# Designing an antibody Fv against ribosomal protein bL21

A glutamine on one of the target's strands stood out at this site, because both chains of the starting antibody Fv made hydrogen bonds to it. The target was large ribosomal subunit protein bL21 from a Planctomycetota bacterium. All structures and binding effects described here were computed, not measured.

Target sequence: MYAVVVDGNKQFVVKAGDVVELDLRHLEPESKLELDRVLLLSNDGKVTIGQPVVAGAKVLATLLEITSEKTRIMKYRRRKNYIRRKGHRQYFSKVRIDEIVVPVA

Starting design: VH: QVQLVETGGGLVQPGGSLRLSCEASEITFSEYFMTWVRQAPGKGLEWVSLILPEGVTVLSDSLKGRFTVSRDNSKNTMNLEMNSLRAGDTAVYYCARISLSGPLRIDVWGQGTTVTVSS VL: AIQLTQSPSSLSASVGDRVTITCQATHDISSFLNWYQQKPGKAPKLLIYDARRLHTGVPSRFSGSGFGTTFTFTISSLQPEDIATYFCHQSLYLPSIFGPGTKVEIK

This is the structural model for those sequences.
């Protein structure tokens, strides 16, 4: 069983046991969370496709830790034709997928 | 650095069949959503199919019953079987890879293989 | 089913001109819109995803904006190598679909 879920501006293919990095949440480790925007659900070879979400489906997850990665961004200032490069550190919430909840008929 | 290579295109008569194959150069092929996209001469891009990592397929409604998609993760290949071909199926067929995470987007395209359906 | 339109269907502009293409969706797709460039005789390639984010290696003269149902793609200063057809692509409704394309030519 797996699902395609939306969180923020990202889409994830998930199954129980997967570890994924979501947009930062201000939650402590071991916090529970739900992802309720499920676009597609595959269960025992049966595919359910939302329009755009599958009503009643959700993904349950547990926050594991906060992670980070460094990115480089380039900014332009139009008034002086100025280019600036900045180091930028992004933070993420690393979560474990605990369960995919199937809609009840 | 990832490359997708389509093969199997050619000239076929209406009502005929072809099998297209796509081979990926990356050993992580099994983790990706894959797609077939076609483009008729002088026309836009038309989605044909989506193939999920576990081999589950979603096919364009207009092509159900005529086309079949599959993938073989052990060979890093994806196949498109086309039956009952019509002149309207004449197109370049692209194999394409969908990003593993983040917003779904096609981040790798093959160069395409041409299918011509003509008497 | 969700539909995408693009305007204009074609345009011709001079090197250095600002070029703007609009994509419209019949359903709210949030920011789940991508832009692809297809040069003549070549496969498409990804330029912009998530409405406004540049794909790796894409020149900064390309940009995108929009949210919901109306999206804009801009080339700030058209270059000769930008002769191509540009397609929008939505990825919220599965299976995803493409807009009809906008052909960009140099005068």
């Amino acid at each position: 069983m797996y699902a395609v879920v939306v969180d923020g501006n990202k889409q994830f293919v998930v199954k129980a046991g997967d570890v994924v990095e979501l947009d930062l949440r201000h939650l402590e480790p071991e916090s529970k969370l739900e992802l309720d925007r499920v676009l597609l659900l595959s269960n025992d070879g049966k595919v359910t496709i939302g329009q755009p979400v599958v009503a009643g489906a959700k993904v349950l997850a547990t926050l594991l830790e906060i992670t980070s990665e460094k990115t480089r961004i380039m900014k332009y200032r139009r008034r002086k034709n100025y280019i600036r490069r900045k180091g930028h550190r992004q933070y993420f919430s690393k979560v474990r997928i605990d369960e995919i909840v199937v809609p009840v008929a | 650095q990832v490359q997708l290579v389509e093969t199997g295109g050619g000239l076929v008569q209406p009502g005929g069949s072809l099998r297209l194959s796509c081979e990926a150069s990356e050993i992580t092929f099994s983790e990706y959503f894959m797609t077939w996209v076609r483009q008729a001469p002088g026309k836009g891009l038309e989605w044909v199919s989506l193939i999920l990592p576990e081999g589950v397929t979603v096919l364009s409604d207009s092509l159900k019953g005529r086309f079949t998609v599959s993938r073989d993760n052990s060979k890093n290949t994806m196949n498109l079987e086309m039956n009952s071909l019509r002149a309207g199926d004449t197109a370049v067929y692209y194999c394409a890879r969908i990003s593993l995470s983040g917003p779904l987007r096609i981040d790798v395209w093959g160069q395409g293989t041409t299918v011509t359906v003509s008497s | 089913a969700i539909q995408l339109t693009q305007s204009p269907s074609s345009l011709s502009a001079s090197v250095g001109d600002r070029v703007t293409i609009t994509c419209q969706a019949t359903h709210d797709i949030s920011s789940f819109l991508n832009w692809y460039q297809q040069k003549p005789g070549k496969a498409p390639k990804l330029l912009i995803y998530d409405a406004r984010r540049l794909h790796t290696g894409v020149p900064s003269r390309f940009s995108g904006s929009g949210f919901g149902t109306t999206f804009t793609f801009t080339i700030s200063s058209l270059q000769p190598e930008d002769i191509a057809t540009y397609f929008c692509h939505q990825s919220l409704y599965l299976p995803s679909i493409f807009g009809p394309g906008t052909k960009v030519e140099i005068k």

Numbering runs sequentially along each chain. Binder residues are marked heavy or light, and all others belong to the target. That glutamine, Q11, was met by CDR-H3, CDR-L1 and CDR-L3. Each round made replacements in the reference, meaning the best design up to that point.

## Round 1: heavy E54Y and light F32Q

Heavy E54Y in CDR-H2 with light F32Q in CDR-L1 greatly weakened predicted binding. The glutamate had rested against target Y2, and the phenylalanine against V6, N9 and Q11. The variant had no reliable pose. Losing the light-chain ring was a plausible cause, but neither replacement was tested alone.

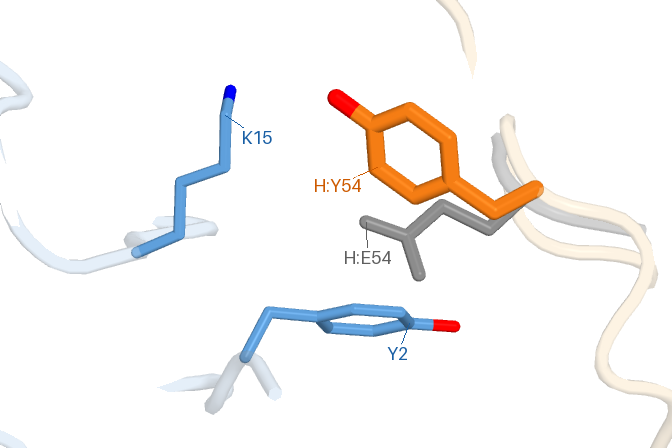
Heavy E54Y overlaid on the reference pose near target Y2 and K15, with the old side chain gray, the new one orange and target residues blue. Each close-up shows one of several predicted models, with close polar atoms joined by dashes; the description keeps to bonds found in a majority of the models.

## Round 2: heavy F33Y

Heavy F33Y appeared to impair modelled binding severely. This CDR-H1 phenylalanine had covered target V4 and V13, and with tyrosine the Fv could not be placed confidently. The only addition was a hydroxyl, which suggested that this nonpolar patch lacked either room or a hydrogen-bond partner for it.

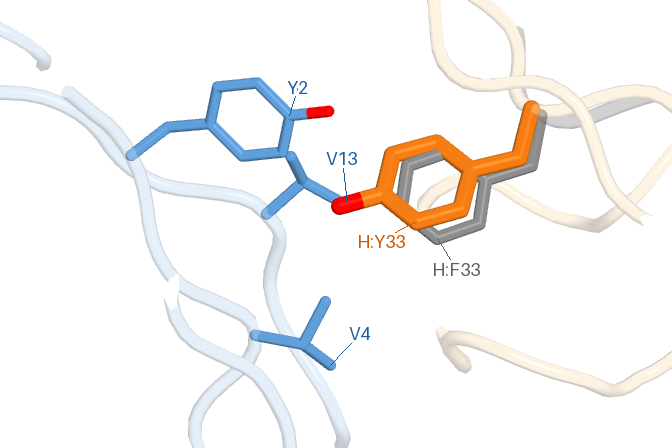
Heavy F33Y overlaid on the reference pose beside target Y2, V4 and V13.

## Round 3: light Y93T and L94A

With light Y93T and L94A, the Fv was predicted to rank far below the reference. In CDR-L3, the tyrosine had lain against target Q51 and P52, and the leucine against L40. Shrinking both probably removed too much nonpolar contact, and no dependable complex emerged.

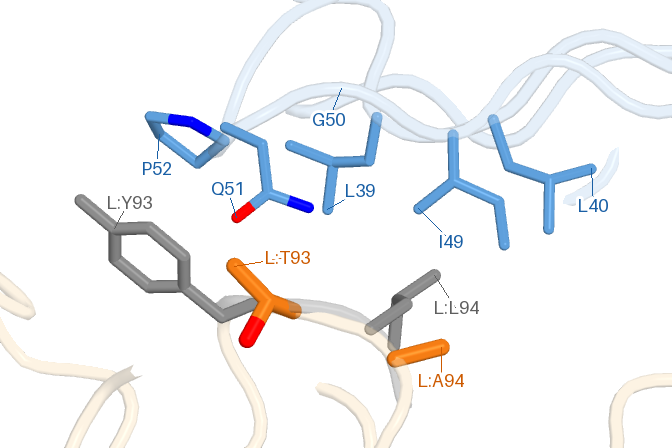
Light Y93T and L94A overlaid on the reference pose near target L39, L40, I49, Q51 and P52.

## Round 4: heavy F33L and L104G

For heavy F33L with L104G, predicted affinity declined steeply, and the pose became uncertain. The first replacement removed the ring over target V4 and V13. The second removed a CDR-H3 side chain touching Q11, and glycine's flexibility may also have loosened the backbone hydrogen bond there.

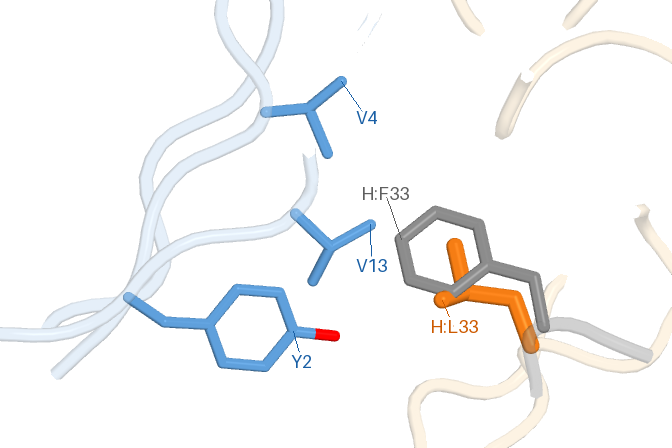
Heavy F33L beside target Y2, V4 and V13.

## Round 5: light S30E

Binding was computed for light S30E, which helped, and the variant became the reference. The CDR-L1 serine had made no lasting contact, whereas glutamate reached target R37 and formed a salt bridge. Light F32 also gained contact with K10. Either the added reach or the complementary charge could have explained the benefit.

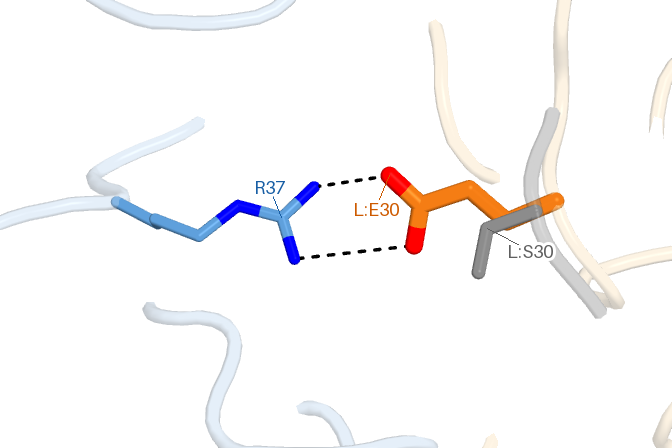
Light S30E beside target R37.

## Round 6: heavy V56E and P103N

The variant with heavy V56E and P103N was expected to bind better, and both replacements were carried forward. In CDR-H2, glutamate kept valine's contacts with target G45 and V47 while adding a hydrogen bond to the S42 hydroxyl.

In CDR-H3, proline had only grazed the target, whereas asparagine hydrogen-bonded to the backbone of N9 and Q11. Light D50 lost its bond to N9. Either replacement could have supplied the net gain.

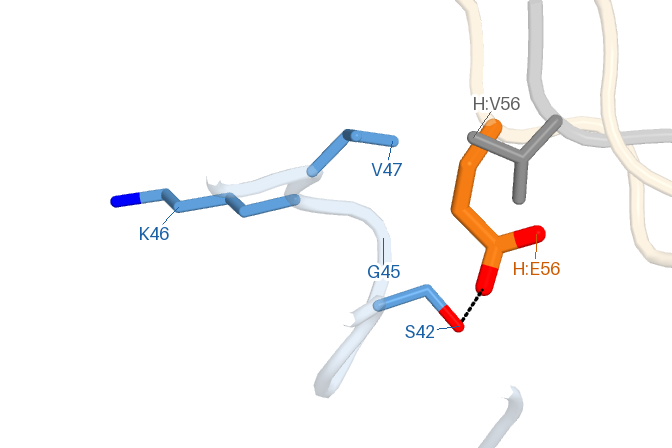
Heavy V56E among target S42, G45, K46 and V47.

## Round 7: heavy N103Q and light Y93S

Heavy N103Q with light Y93S, one in each CDR3, sharply weakened predicted binding. The longer glutamine kept the bond to the target N9 backbone but lost hold of Q11. Serine still touched P52 but no longer Q51. New hydrogen bonds from heavy G102 and light D50 apparently did not compensate.

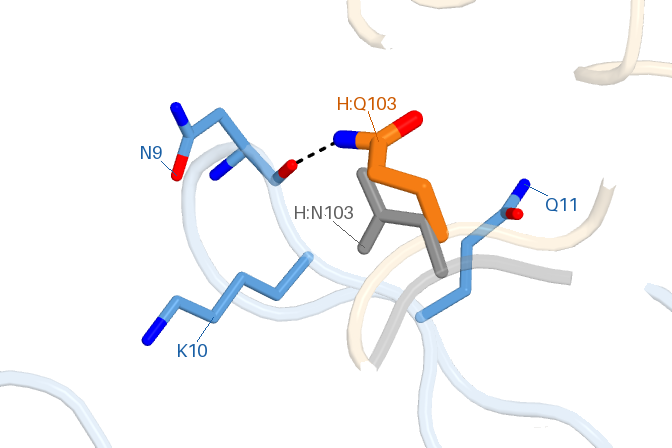
Heavy N103Q beside target N9, K10 and Q11.

## Round 8: heavy V58G and light F32Y

Heavy V58G with light F32Y appeared to impair computed binding badly, leaving no trustworthy pose. Glycine removed the CDR-H2 side chain that had met target V47 and I49. Tyrosine added a hydroxyl to a ring seated against V6, N9, K10 and Q11. A cavity, crowding or both may have been responsible.

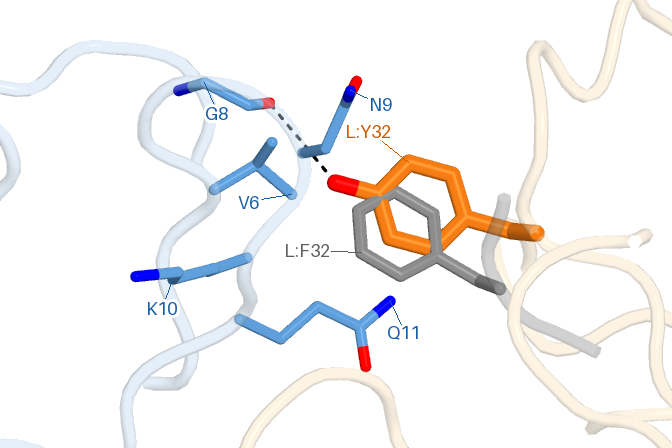
Light F32Y among target V6, G8, N9, K10 and Q11.

## Round 9: light F32D and Y93W

With light F32D and Y93W, the Fv fell far below the reference in predicted binding. Aspartate put a charge where a ring had covered target V6, and tryptophan brought extra bulk to the position facing Q51 and P52. Without a settled pose, these remained only possible explanations.

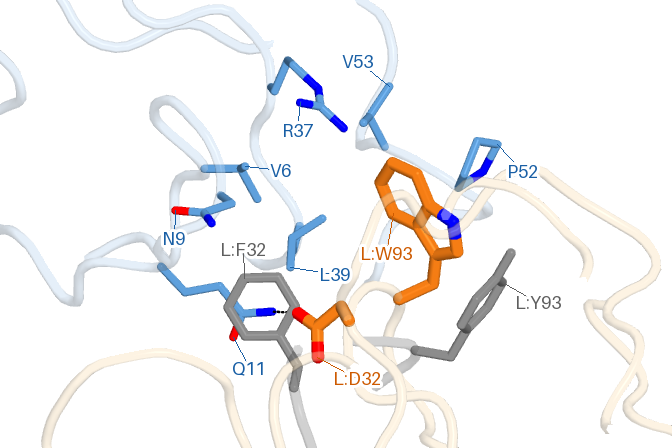
Light F32D and Y93W with target V6, N9, Q11, R37, L39 and P52.

## Round 10: heavy E54I and light E30Q

For heavy E54I with light E30Q, predicted affinity held about steady, and the reference stayed. Isoleucine touched target Y2 as glutamate had. Light Q30 traded the salt bridge for hydrogen bonds to R37, N9 and the G8 backbone, suggesting that a neutral side chain of similar length could serve.

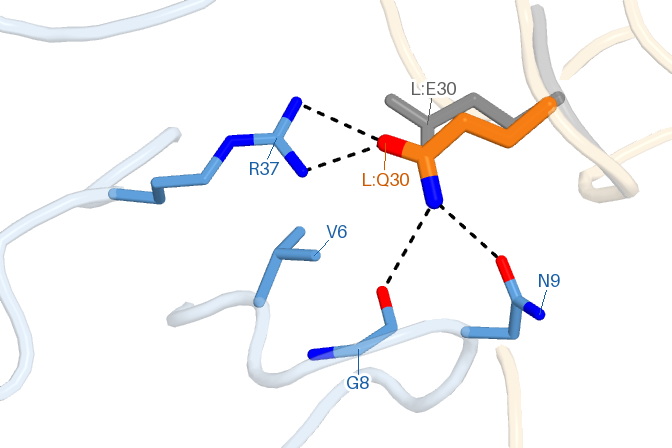
Light E30Q near target V6, G8, N9 and R37.

## Round 11: light L94D

Binding was modelled for light L94D, which hurt it greatly and left the Fv without a convincing placement. The leucine had sat against target L40. Aspartate is costly to strip of water, so it probably could not replace a nonpolar side chain on this hydrophobic surface.

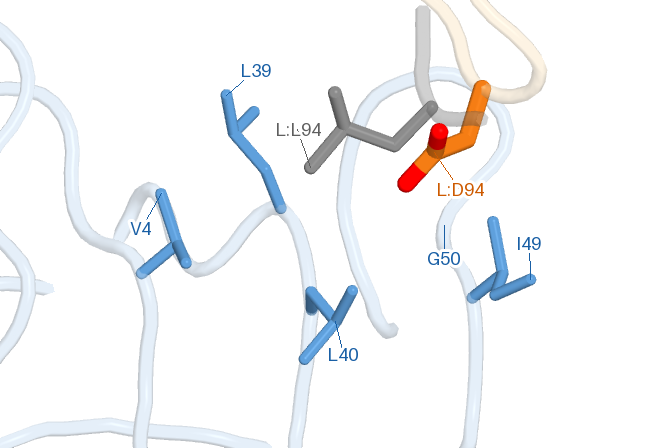
Light L94D near target V4, L39, L40, I49 and G50.

## Round 12: heavy P53F and light P95Q

The variant with heavy P53F and light P95Q was predicted to bind better and became the reference. In CDR-H2, proline had touched only target Y2, while phenylalanine spanned Y2 and V13. In CDR-L3, proline had scarcely reached I49, while glutamine lay against it and hydrogen-bonded to Q51.

Nearby, heavy L52 gained contact with Y2 and L40, and heavy E56 bonded to Y2, although heavy E54 left that residue and other packing lapsed at K10 and Q11. Fuller coverage of the site plausibly helped, but the credit could not be divided.

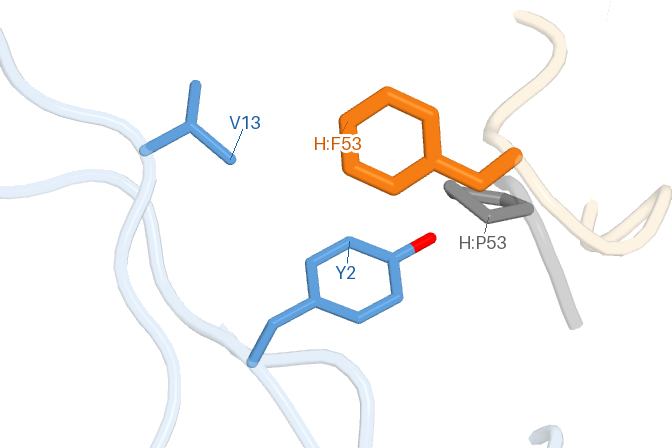
Heavy P53F beside target Y2 and V13.

## Round 13: heavy N103A

Heavy N103A in CDR-H3 left predicted binding about as it was and was not adopted. Alanine gave up the hydrogen bonds to target N9 and Q11, but heavy G102 regained a backbone bond to Q11 and heavy L104 again leaned on it. The asparagine side chain thus seemed dispensable, perhaps because its neighbours compensated.

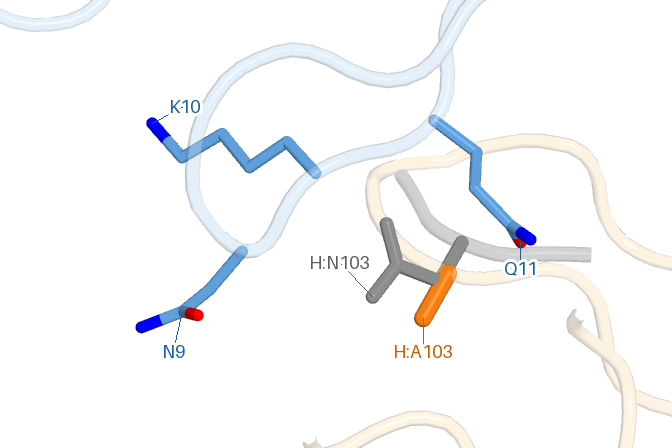
Heavy N103A beside target N9, K10 and Q11.

## Round 14: heavy F33Y and light Y93R

Heavy F33Y with light Y93R appeared to impair predicted binding drastically, and no credible pose remained. Heavy F33 had by now been touching target Y2, V4 and V13, and tyrosine there had already been damaging alone. Any further cost of arginine opposite Q51 and P52 could not be separated out.

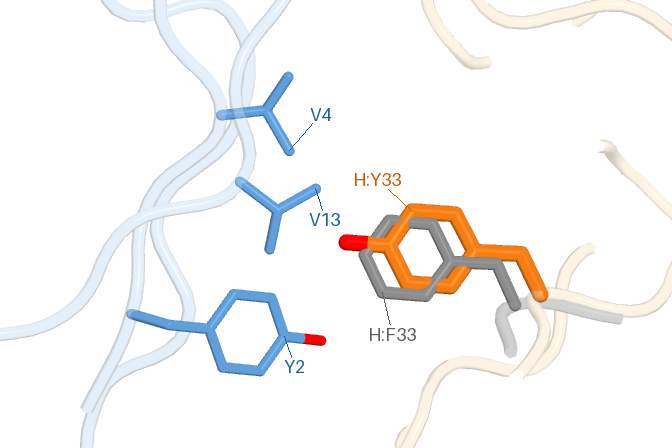
Heavy F33Y near target Y2, V4 and V13.

## Round 15: heavy N103Y and light E30M

With heavy N103Y and light E30M, the Fv was predicted to rank alongside the reference, which was retained. Tyrosine lost asparagine's hydrogen bonds but still touched target K10, and heavy G102 again bonded to Q11. Methionine exchanged the R37 salt bridge for contact with V6, a further hint that reach mattered more than charge there.

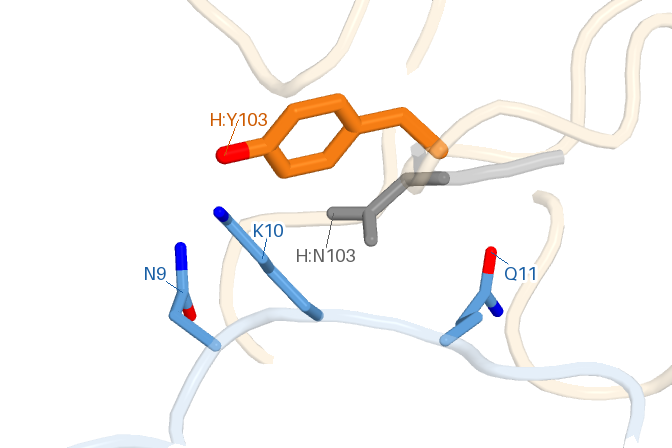
Heavy N103Y beside target N9, K10 and Q11.

## Round 16: heavy L100Y and light Y93S

For heavy L100Y with light Y93S, computed affinity declined. The new CDR-H3 tyrosine kept leucine's contact with target V13, but heavy F33 lost its own. Serine again held P52 without Q51. Both rounds containing light Y93S fared worse, which implicated the lost ring without isolating it.

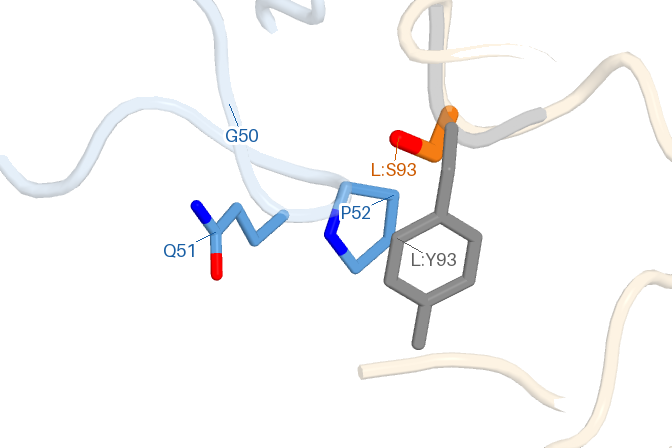
Light Y93S beside target G50, Q51 and P52.

## Round 17: heavy F33M and N103I

Binding was predicted for heavy F33M with N103I, which hurt it. Methionine kept no stable contact where the ring had met target Y2, V4 and V13, and isoleucine only brushed N9 and Q11. Since alanine had been tolerated at heavy 103, the missing ring was the likelier cause.

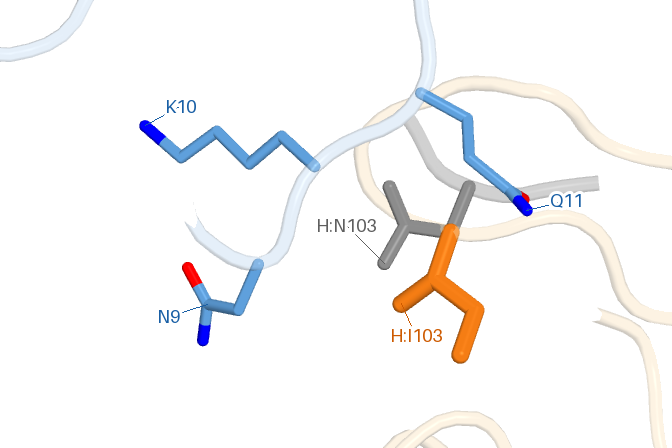
Heavy N103I beside target N9, K10 and Q11.

## The final design

The best design came from round 12 and carried heavy P53F, V56E and P103N with light S30E and P95Q. It was predicted to bind far better than the start, with a confidently modelled interface.

Final design: VH: QVQLVETGGGLVQPGGSLRLSCEASEITFSEYFMTWVRQAPGKGLEWVSLILFEGETVLSDSLKGRFTVSRDNSKNTMNLEMNSLRAGDTAVYYCARISLSGNLRIDVWGQGTTVTVSS VL: AIQLTQSPSSLSASVGDRVTITCQATHDIESFLNWYQQKPGKAPKLLIYDARRLHTGVPSRFSGSGFGTTFTFTISSLQPEDIATYFCHQSLYLQSIFGPGTKVEIK

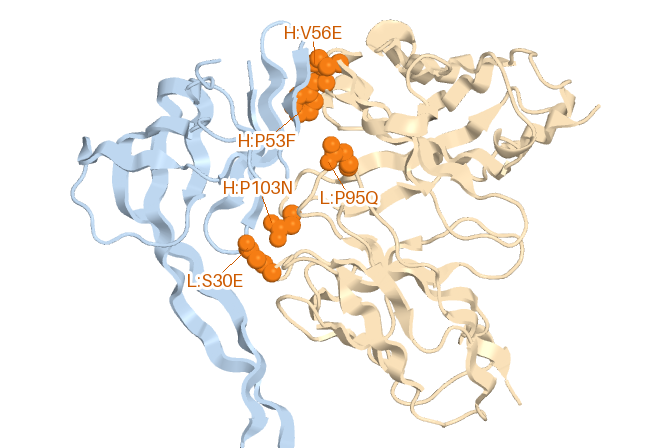
The final complex, with the target pale blue, the binder pale orange and side chains that differ from the start as orange spheres.

## What the target wanted from a binder

The predictions favored an aromatic and aliphatic core. The clearest cases, each tested alone, were phenylalanine at heavy 33 over target Y2, V4 and V13, and leucine at light 94 against V4, L39 and L40. Paired replacements also pointed to light F32 on V6 and Q11, light Y93 on Q51 and P52 and, more tentatively, heavy V58 on V47 and I49.

Around that core, they favored side chains long enough to reach the target. Glutamate at light 30 helped on its own, and glutamine or methionine seemed able to stand in. Heavy E56 near S42, heavy F53 over Y2 and V13, and light Q95 near Q51 each belonged to a favorable pair. Heavy 103 was more permissive than its hydrogen bonds suggested.

The predictions argued against adding a hydroxyl at heavy 33 or placing aspartate at light 94. Replacing any of the core aromatic rings was best avoided, since every variant that did so was predicted to bind worse.